How do you grip a surface where greasy side chains sit right beside charged ones? This site on a PAS domain-containing protein mixes proline, leucine and methionine with aspartate and arginine. Covering nonpolar groups is generally favorable, but taking water away from a charge has a cost.

The target sequence is: MDDLDEHTSITVPTNGNMAGLGDLSALLSMWQERCDADRLPARASFDPLDMRTFLGRIVMFDVLTDPLRFRFRLVGTDWVKQFGFDPTNTFVEDFPRVQSRSFIQKILTRSVTERVPLMVRRSVIINSEYFRYGMLLLPLASDGQKVDVILIGFDFSNS

The starting design, a helical minibinder of 64 residues, is: MEEKVELLRFRFRFQPPDASEARKARWRRYLGPEFADLFDEAHAAHERGDYAEIDRVLEEMRRR

Computed backbone of the complex, before any changes:
Amino acid sequence: MDDLDEHTSITVPTNGNMAGLGDLSALLSMWQERCDADRLPARASFDPLDMRTFLGRIVMFDVLTDPLRFRFRLVGTDWVKQFGFDPTNTFVEDFPRVQSRSFIQKILTRSVTERVPLMVRRSVIINSEYFRYGMLLLPLASDGQKVDVILIGFDFSNS
Amino acid sequence: MEEKVELLRFRFRFQPPDASEARKARWRRYLGPEFADLFDEAHAAHERGDYAEIDRVLEEMRRR
């Protein structure tokens, strides 16, 4: 049994670099179609009826400012099944696992500041079990400018 | 049925409260006529910000 082996890769997916997205490429396309010049999509521009294939694998964060904080707004049932608890309405600073808390804080902050999609692949060991997942982070802004929600699609197919 | 209820839970947490008639009509068609009354109740609760009432309505849908 491997002891502790943790890998994280972070990329900015584009039309020319969609490798490793799997079915998340459809979610990225939905986001791209709703961009308008330099304006980020608002969450109101998405209809969950068009997102049925991602049901259960969606997580959304509210982005609060002054100070910058992230709150779980929506946590899909597949996420709850995979991670074993439902953090809905809690803040990232209260996430129970210290290493994951630090990573989540950093990647969400990066999503807010860079204002582009981020594709993350992580491998973690939890209770001696190897656990692999993908995350596509998509920043949203109700006014097109200030990121106020982060939409995340998860890929558990390699778990 | 469980899928429809889960999708509605996502809708009400995902979408801001709004009264777009076109979007409401699309959802009524998806849910079917047997759930149109409950959808309308949940939508009205959403516009008021009453998430406890939304949850009660979704549970009633699950029981049908």

All structures and outcomes here are computed, not measured, and may be mistaken. Each mutant is compared with the parent sequence, meaning the best design so far, and every change is made in the binder.

What happens with Glu6→Ala and Arg26→His together? Glu6, in the binder's first helix, hydrogen-bonds to target Thr77. Arg26, in the second helix, forms salt bridges with target Asp47 and Asp50 and leans on Leu49. The pair is expected to reduce affinity greatly. Ala6 touches target Leu55, while His26 finds no lasting partner. The lost polar contacts are a likely cause, though the two changes cannot be separated.

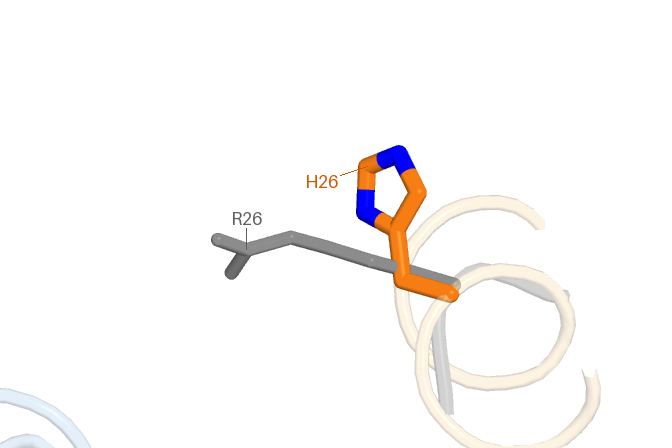
Arg26→His, with the old binder overlaid on the new pose, the old side chain gray and the new one orange; target residues, blue in other close-ups, are too distant to draw. Only one of the repeated predictions is pictured each time, with dashes for its possible hydrogen bonds; the description keeps to bonds found in a majority of the models.

What about Arg11→Tyr, Gln15→Glu and Glu41→Arg? Arg11 in the first helix and Gln15 in the following loop both touch target Pro48, and Gln15 hydrogen-bonds to the backbone of target Phe46. Glu41, in the third helix, has no stable contact with the target. This mutant is expected to enhance affinity and becomes the parent sequence. Tyr11 stays against Pro48, Glu15 only grazes the target, and Arg41 remains outside the interface. These contacts do not explain the gain.

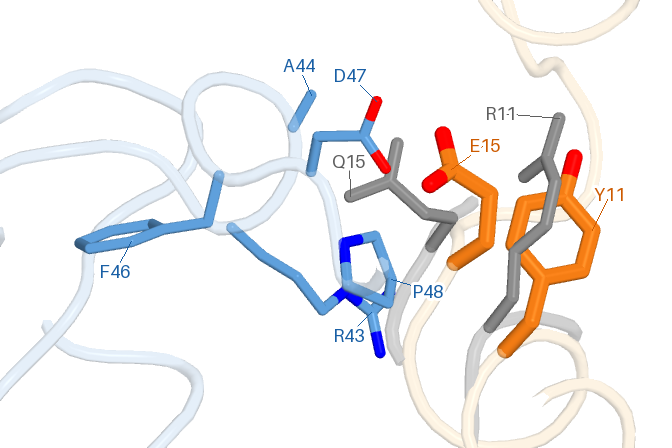
Gln15→Glu and Arg11→Tyr, with target Arg43, Ala44, Phe46, Asp47 and Pro48.

How does the design respond to Tyr11→His and Arg26→Asp? Tyr11 rests on target Pro48, and Arg26 pairs with target Asp47 and Asp50. A large reduction in affinity is expected. His11 still meets Pro48, but Asp26 makes no lasting contact, and binder Trp27 loses its hydrogen bond to Asp47. An acid facing the target's aspartates is probably repelled.

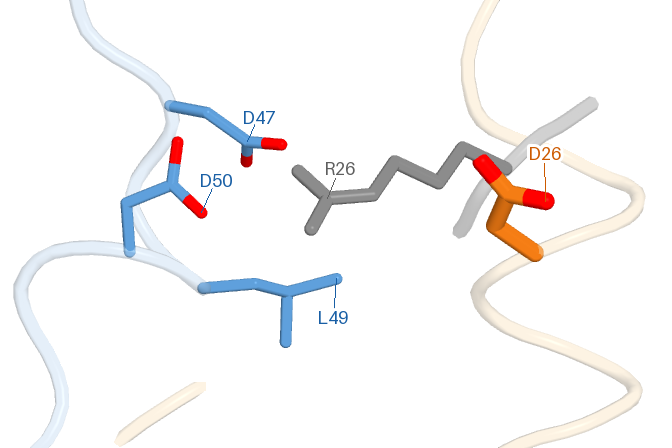
Arg26→Asp, with target Asp47, Leu49 and Asp50.

What follows from Phe10→Leu and Arg23→Thr? Phe10, in the first helix, sits among target Pro48, Leu55, Ile58 and Leu74. Arg23, in the second, pairs with target Asp47 and hydrogen-bonds to the backbone of Ala44 and Phe46. These changes are expected to reduce affinity. Leu10 retains only Pro48 and Leu74, and Thr23 just brushes Asp47. Either shorter side chain may lack the necessary reach.

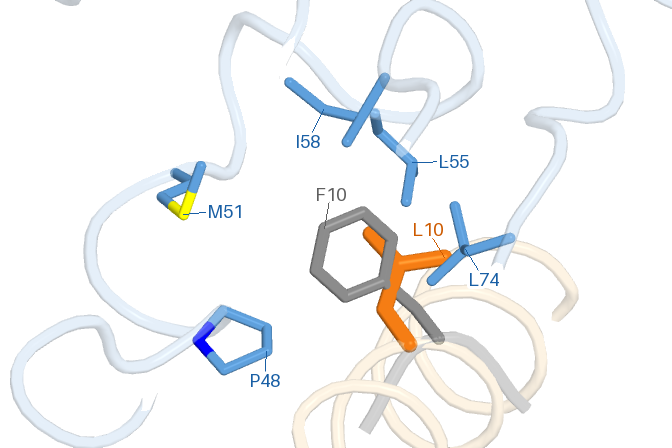
Phe10→Leu, with target Pro48, Met51, Leu55, Ile58 and Leu74.

What if Arg23→His is combined with Arg26→His? Both arginines pair with target Asp47, and Arg26 also reaches Asp50. Affinity is expected to fall sharply. The binder cannot be placed reliably on the target, so there are no new contacts to interpret. Histidine is shorter than arginine and mostly uncharged at neutral pH, which may leave the acidic patch poorly matched.

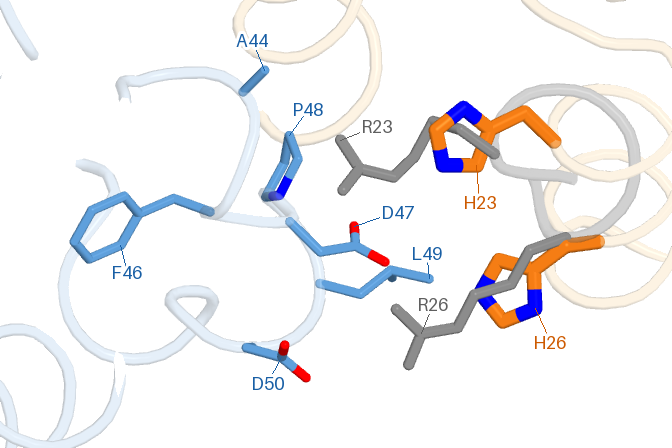
Arg23→His and Arg26→His, with target residues including Ala44, Phe46, Asp47 and Asp50.

How do Tyr11→Trp and Tyr30→Gln fare? Tyr11 touches target Pro48, while Tyr30, in the second helix, lies against target Leu49. Together they are expected to reduce affinity substantially. Both replacements keep those partners, but binder Arg23 and Trp27 lose polar links to target Asp47, and binder Arg26 loses its bridge to Asp50. A shift in how the second helix sits could be responsible.

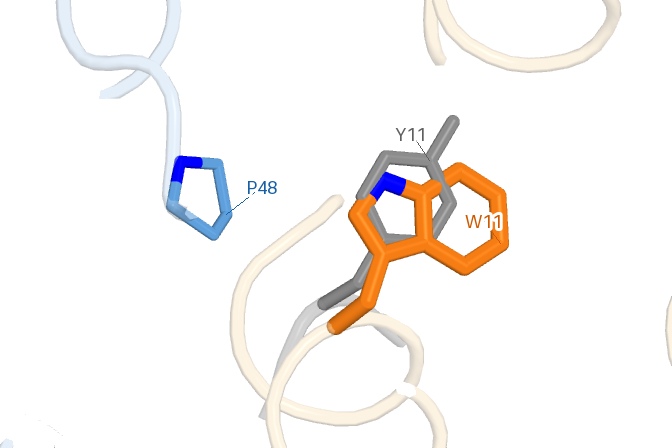
Tyr11→Trp, with target Pro48.

What comes of Phe10→Tyr, Arg23→Val and Tyr30→Asn? Phe10 occupies the nonpolar patch around target Leu74, Arg23 holds target Asp47 and the nearby backbone, and Tyr30 covers target Leu49. The expected result is a steep reduction in affinity. No trustworthy binding arrangement emerges. Making two packing residues more polar while removing a charge may be too disruptive, but no single change can be blamed.

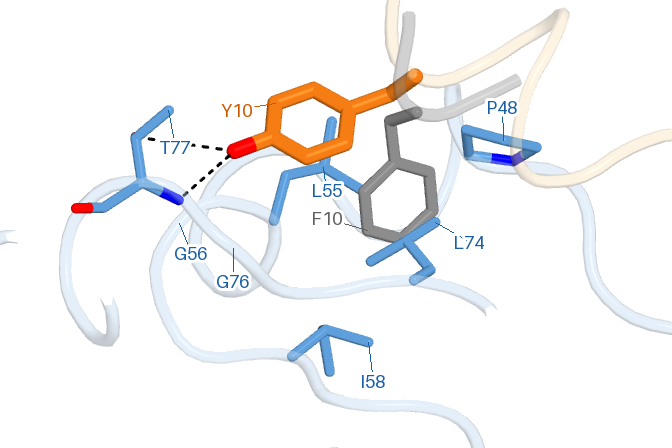
Phe10→Tyr, with target residues including Pro48, Leu55, Ile58 and Leu74.

What does Phe14→Leu do alone? At the end of the first helix, Phe14 nestles against target Arg43, Phe46, Pro48, Met51 and Met60. The change is expected to enhance affinity and is carried forward. Leu14 keeps these partners except Met51, along with a hydrogen bond from its backbone to Arg43. Binder Glu3 gains a salt bridge to target Arg52, and both Glu3 and Glu6 now touch target Leu55. Perhaps the smaller side chain lets the whole helix settle more comfortably.

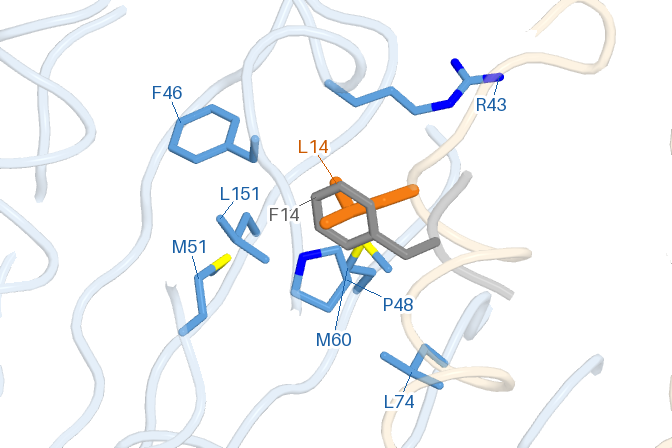
Phe14→Leu, with target residues including Arg43, Phe46, Pro48, Met51 and Met60.

What is the effect of Arg26→Lys? The arginine bridges target Asp47 and Asp50 and lies along Leu49. Lysine is expected to reduce affinity. It keeps all those contacts, although a few are lost elsewhere, including binder Glu6's hydrogen bond to target Gly56. Charge alone seems insufficient: arginine's broad, flat guanidinium group may offer better hydrogen-bond geometry than lysine's compact amine.

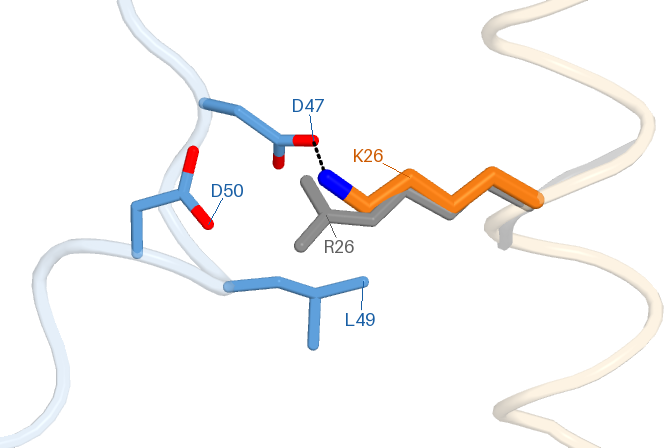
Arg26→Lys, with target Asp47, Leu49 and Asp50.

What if two side chains trade places, through Phe10→Leu and Leu14→Phe? Phe10 now touches target Pro48, Met51, Ile58, Met60 and Leu74, while Leu14 meets target Arg43, Phe46, Pro48 and Met60. The swap is expected to reduce affinity. Phe14 adds target Met51 and Leu151, but Leu10 gives up Met51, Ile58 and Met60 while gaining Leu55. Binder Glu6 also loses its hydrogen bonds to target Gly56 and Thr77. With composition unchanged, the placement of bulk appears to matter.

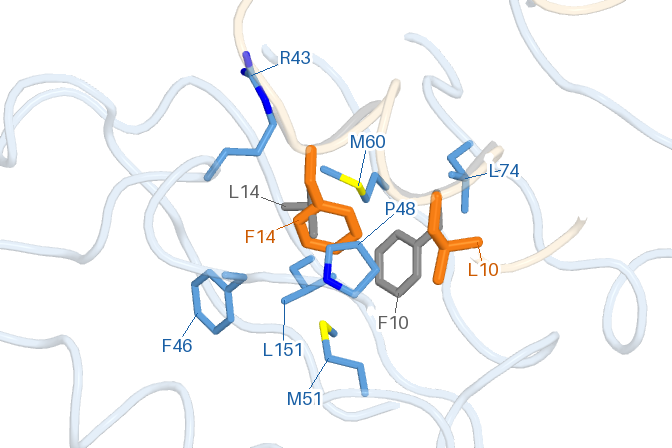
Phe10→Leu and Leu14→Phe, with target residues including Pro48, Met51, Met60 and Leu74.

Where do Leu7→Glu and Trp27→Tyr lead? Leu7, in the first helix, contacts target Pro48, Arg52 and Leu55. Trp27, in the second, hydrogen-bonds to target Asp47 and covers Pro48 and Leu49. This mutant is expected to reduce affinity by a wide margin. Glu7 gains a salt bridge to Arg52, and Tyr27 hydrogen-bonds to Asp47 and the Leu49 backbone, yet neither touches Pro48. The new polar bonds probably cannot repay the lost nonpolar packing.

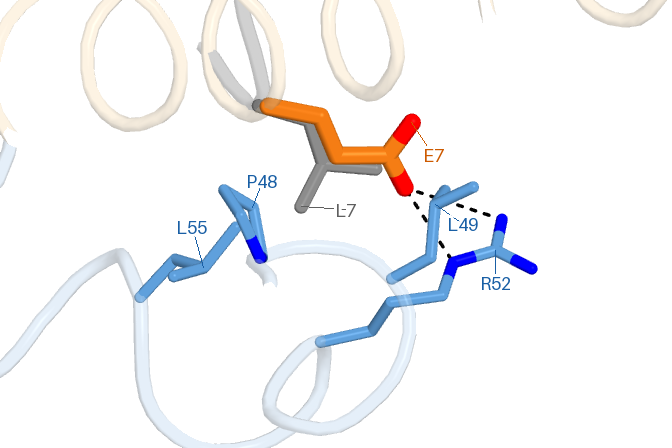
Leu7→Glu, with target Pro48, Leu49, Arg52 and Leu55.

How about Arg13→Lys with Tyr30→Leu? Arg13, in the first helix, hydrogen-bonds with target Arg73 and rests against it and Leu74, while Tyr30 touches target Leu49. Reduced affinity is expected. Lys13 preserves the hydrogen bonds and reaches target Met60, but Leu30 hardly meets Leu49, and binder Glu6 loses its bonds to the target backbone. Poorer coverage of Leu49 is one plausible contributor.

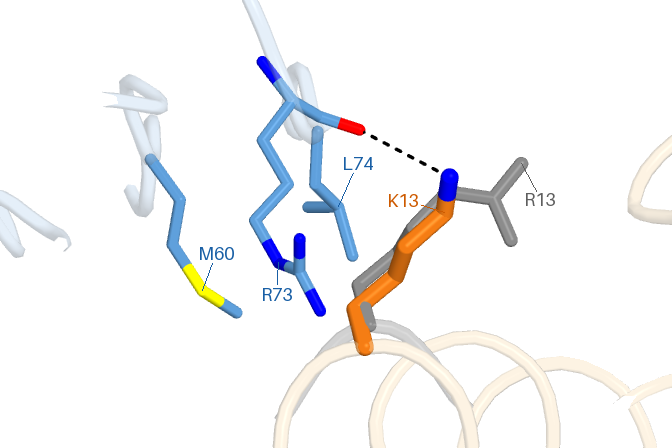
Arg13→Lys, with target Met60, Arg73 and Leu74.

What do Glu15→Leu and Val57→Ile bring? Neither Glu15 in the loop nor Val57 in the fourth helix has a persistent target contact. The pair is expected to enhance affinity, and both changes join the parent sequence. Leu15 now rests on target Ala44, binder Pro16 meets target Arg43, and binder Arg13 hydrogen-bonds to target Asn89. Better loop packing is a reasonable explanation, although Ile57, still outside the interface, could help through the binder's own fold.

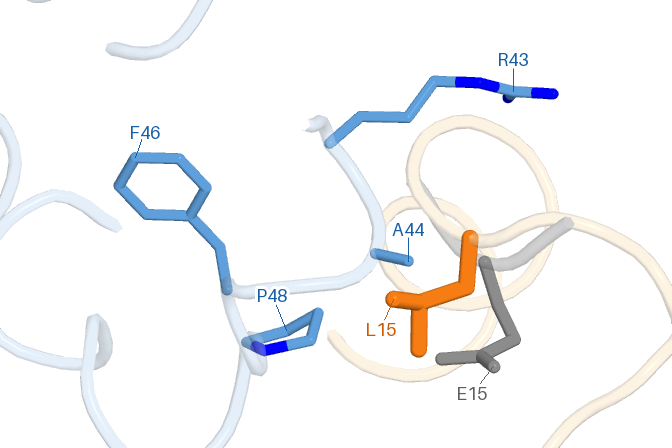
Glu15→Leu, with target Arg43, Ala44, Phe46 and Pro48.

What happens when Arg9→Met accompanies Arg23→Phe? Arg9, in the first helix, touches target Leu74 and hydrogen-bonds to Thr88 and the Val75 backbone. Arg23 engages target Asp47 and the backbone of Ala44 and Phe46. The combination is expected to reduce affinity. Met9 only skims Leu74, and Phe23 lies against target Ser45, Phe46 and Asp47. Neither side chain can donate the former hydrogen bonds, which may account for the loss.

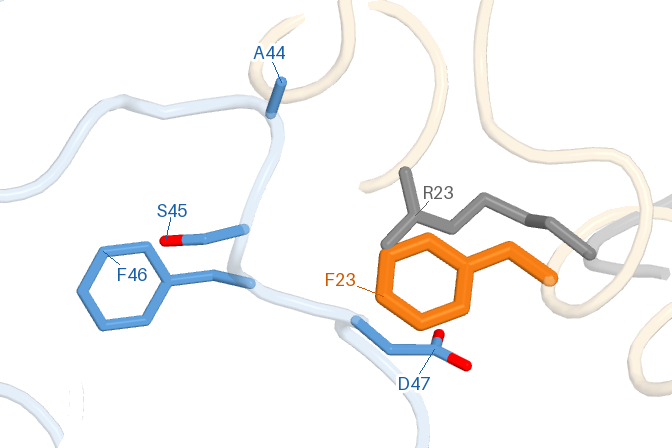
Arg23→Phe, with target Ala44, Ser45, Phe46 and Asp47.

How does Arg23→His behave by itself? The arginine bonds to the target backbone at Ala44 and Phe46 and pairs with Asp47. Affinity is expected to stay about level, and the parent sequence is retained. His23 keeps the Phe46 hydrogen bond and touches Asp47, so this salt bridge looks dispensable. That points toward position 26 in the earlier double-histidine mutant, though the parent sequence has since changed.

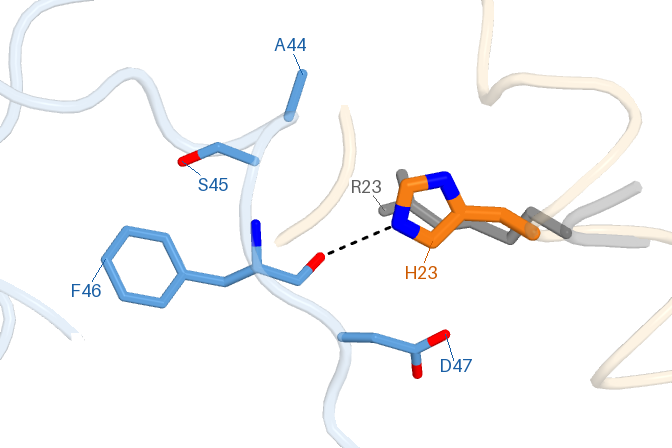
Arg23→His, with target Ala44, Ser45, Phe46 and Asp47.

And what of Arg26→Tyr? Arg26 combines packing against target Leu49 with salt bridges to Asp47 and Asp50. The change is expected to reduce affinity. Tyr26 keeps the packing and loses the bridges, with no other contacts altered, which suggests that charge pairing matters at this position.

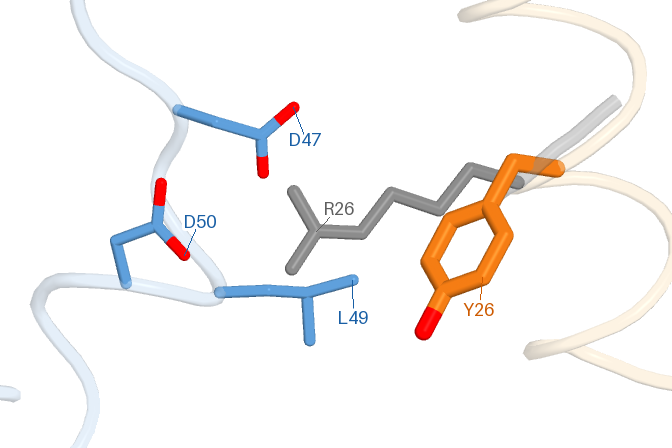
Arg26→Tyr, with target Asp47, Leu49 and Asp50.

What results from Arg9→Asn and Arg23→Lys? Arg9 contacts target Leu74, Val75 and Thr88, and Arg23 contacts target Ala44, Phe46 and Asp47. Little difference in affinity is expected, so the parent sequence stands. Asn9 has only a glancing contact with Leu74, while Lys23 keeps the backbone hydrogen bonds and touches Asp47 without a salt bridge. Arg9's bonds seem expendable, and donating a hydrogen bond to the target backbone may be the main job of position 23.

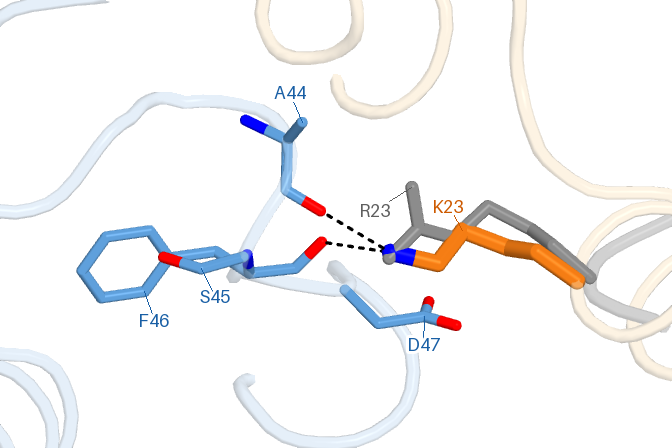
Arg23→Lys, with target Ala44, Ser45, Phe46 and Asp47.

How do Glu6→Leu, Phe10→Tyr and Arg26→Glu work out? Glu6 touches target Leu55 and hydrogen-bonds to Gly56 and Thr77, Phe10 reaches the patch containing target Met51 and Met60, and Arg26 pairs with the target aspartates. They are expected to reduce affinity. Leu6 keeps only Leu55. Tyr10 gains a hydrogen bond to the Gly56 backbone but leaves both methionines, and Glu26 puts a negative charge near target Asp47. Any of these could contribute.

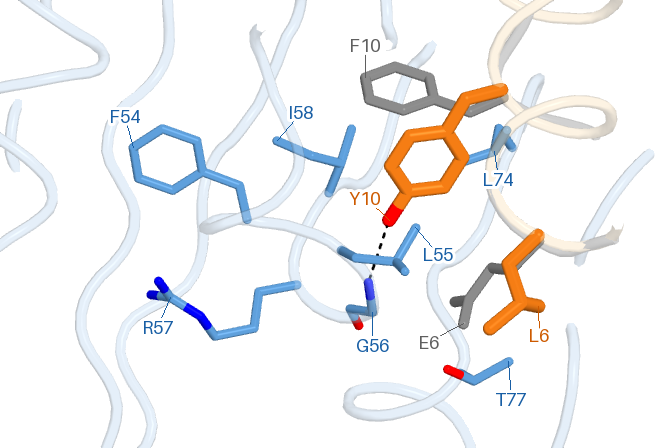
Phe10→Tyr and Glu6→Leu, with target residues including Leu55, Gly56, Ile58, Leu74 and Thr77.

The best design overall carries Arg11→Tyr, Phe14→Leu, Gln15→Leu (by way of glutamate), Glu41→Arg and Val57→Ile. It is expected to have much higher affinity than the starting design, and its interface is predicted with confidence.

Its sequence is: MEEKVELLRFYFRLLPPDASEARKARWRRYLGPEFADLFDRAHAAHERGDYAEIDRILEEMRRR

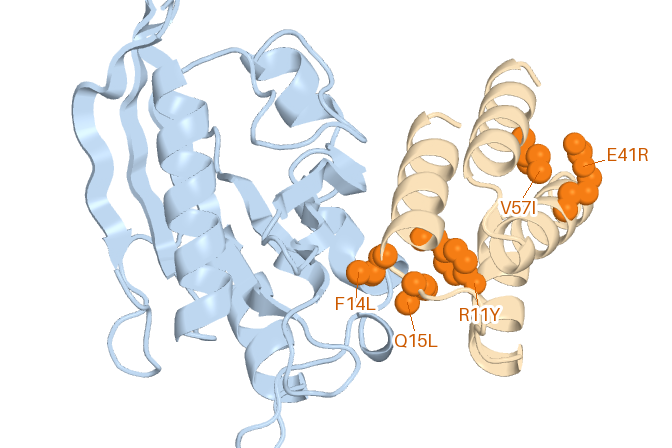
The final complex, with the target pale blue, the binder pale orange and side chains that differ from the start as orange spheres.

The predictions favor a binder that covers the target's nonpolar surface around Pro48, Leu55, Met60 and Leu74 with well-fitted hydrophobic side chains. In the first helix, that means Leu7, Phe10 and Leu14, with leucine preferred to phenylalanine at 14. Binder Glu6 and Arg13 add hydrogen bonds around this core, and a leucine at loop position 15 may extend it to target Ala44.

In the second helix, the clearest preference is for arginine at 26, facing target Asp47 and Asp50, where even lysine falls short. Position 23 is more tolerant, with arginine, lysine and histidine all able to hydrogen-bond to the target backbone. Binder Trp27 and Tyr30 supply aromatic cover for target Leu49, though the evidence for them, as for positions 6, 7, 10, 13 and 15, comes from combined changes. The predictions argue against placing acids opposite the target aspartates, removing the hydrogen-bond donor at 23, or giving up packing on target Pro48 in exchange for new polar bonds.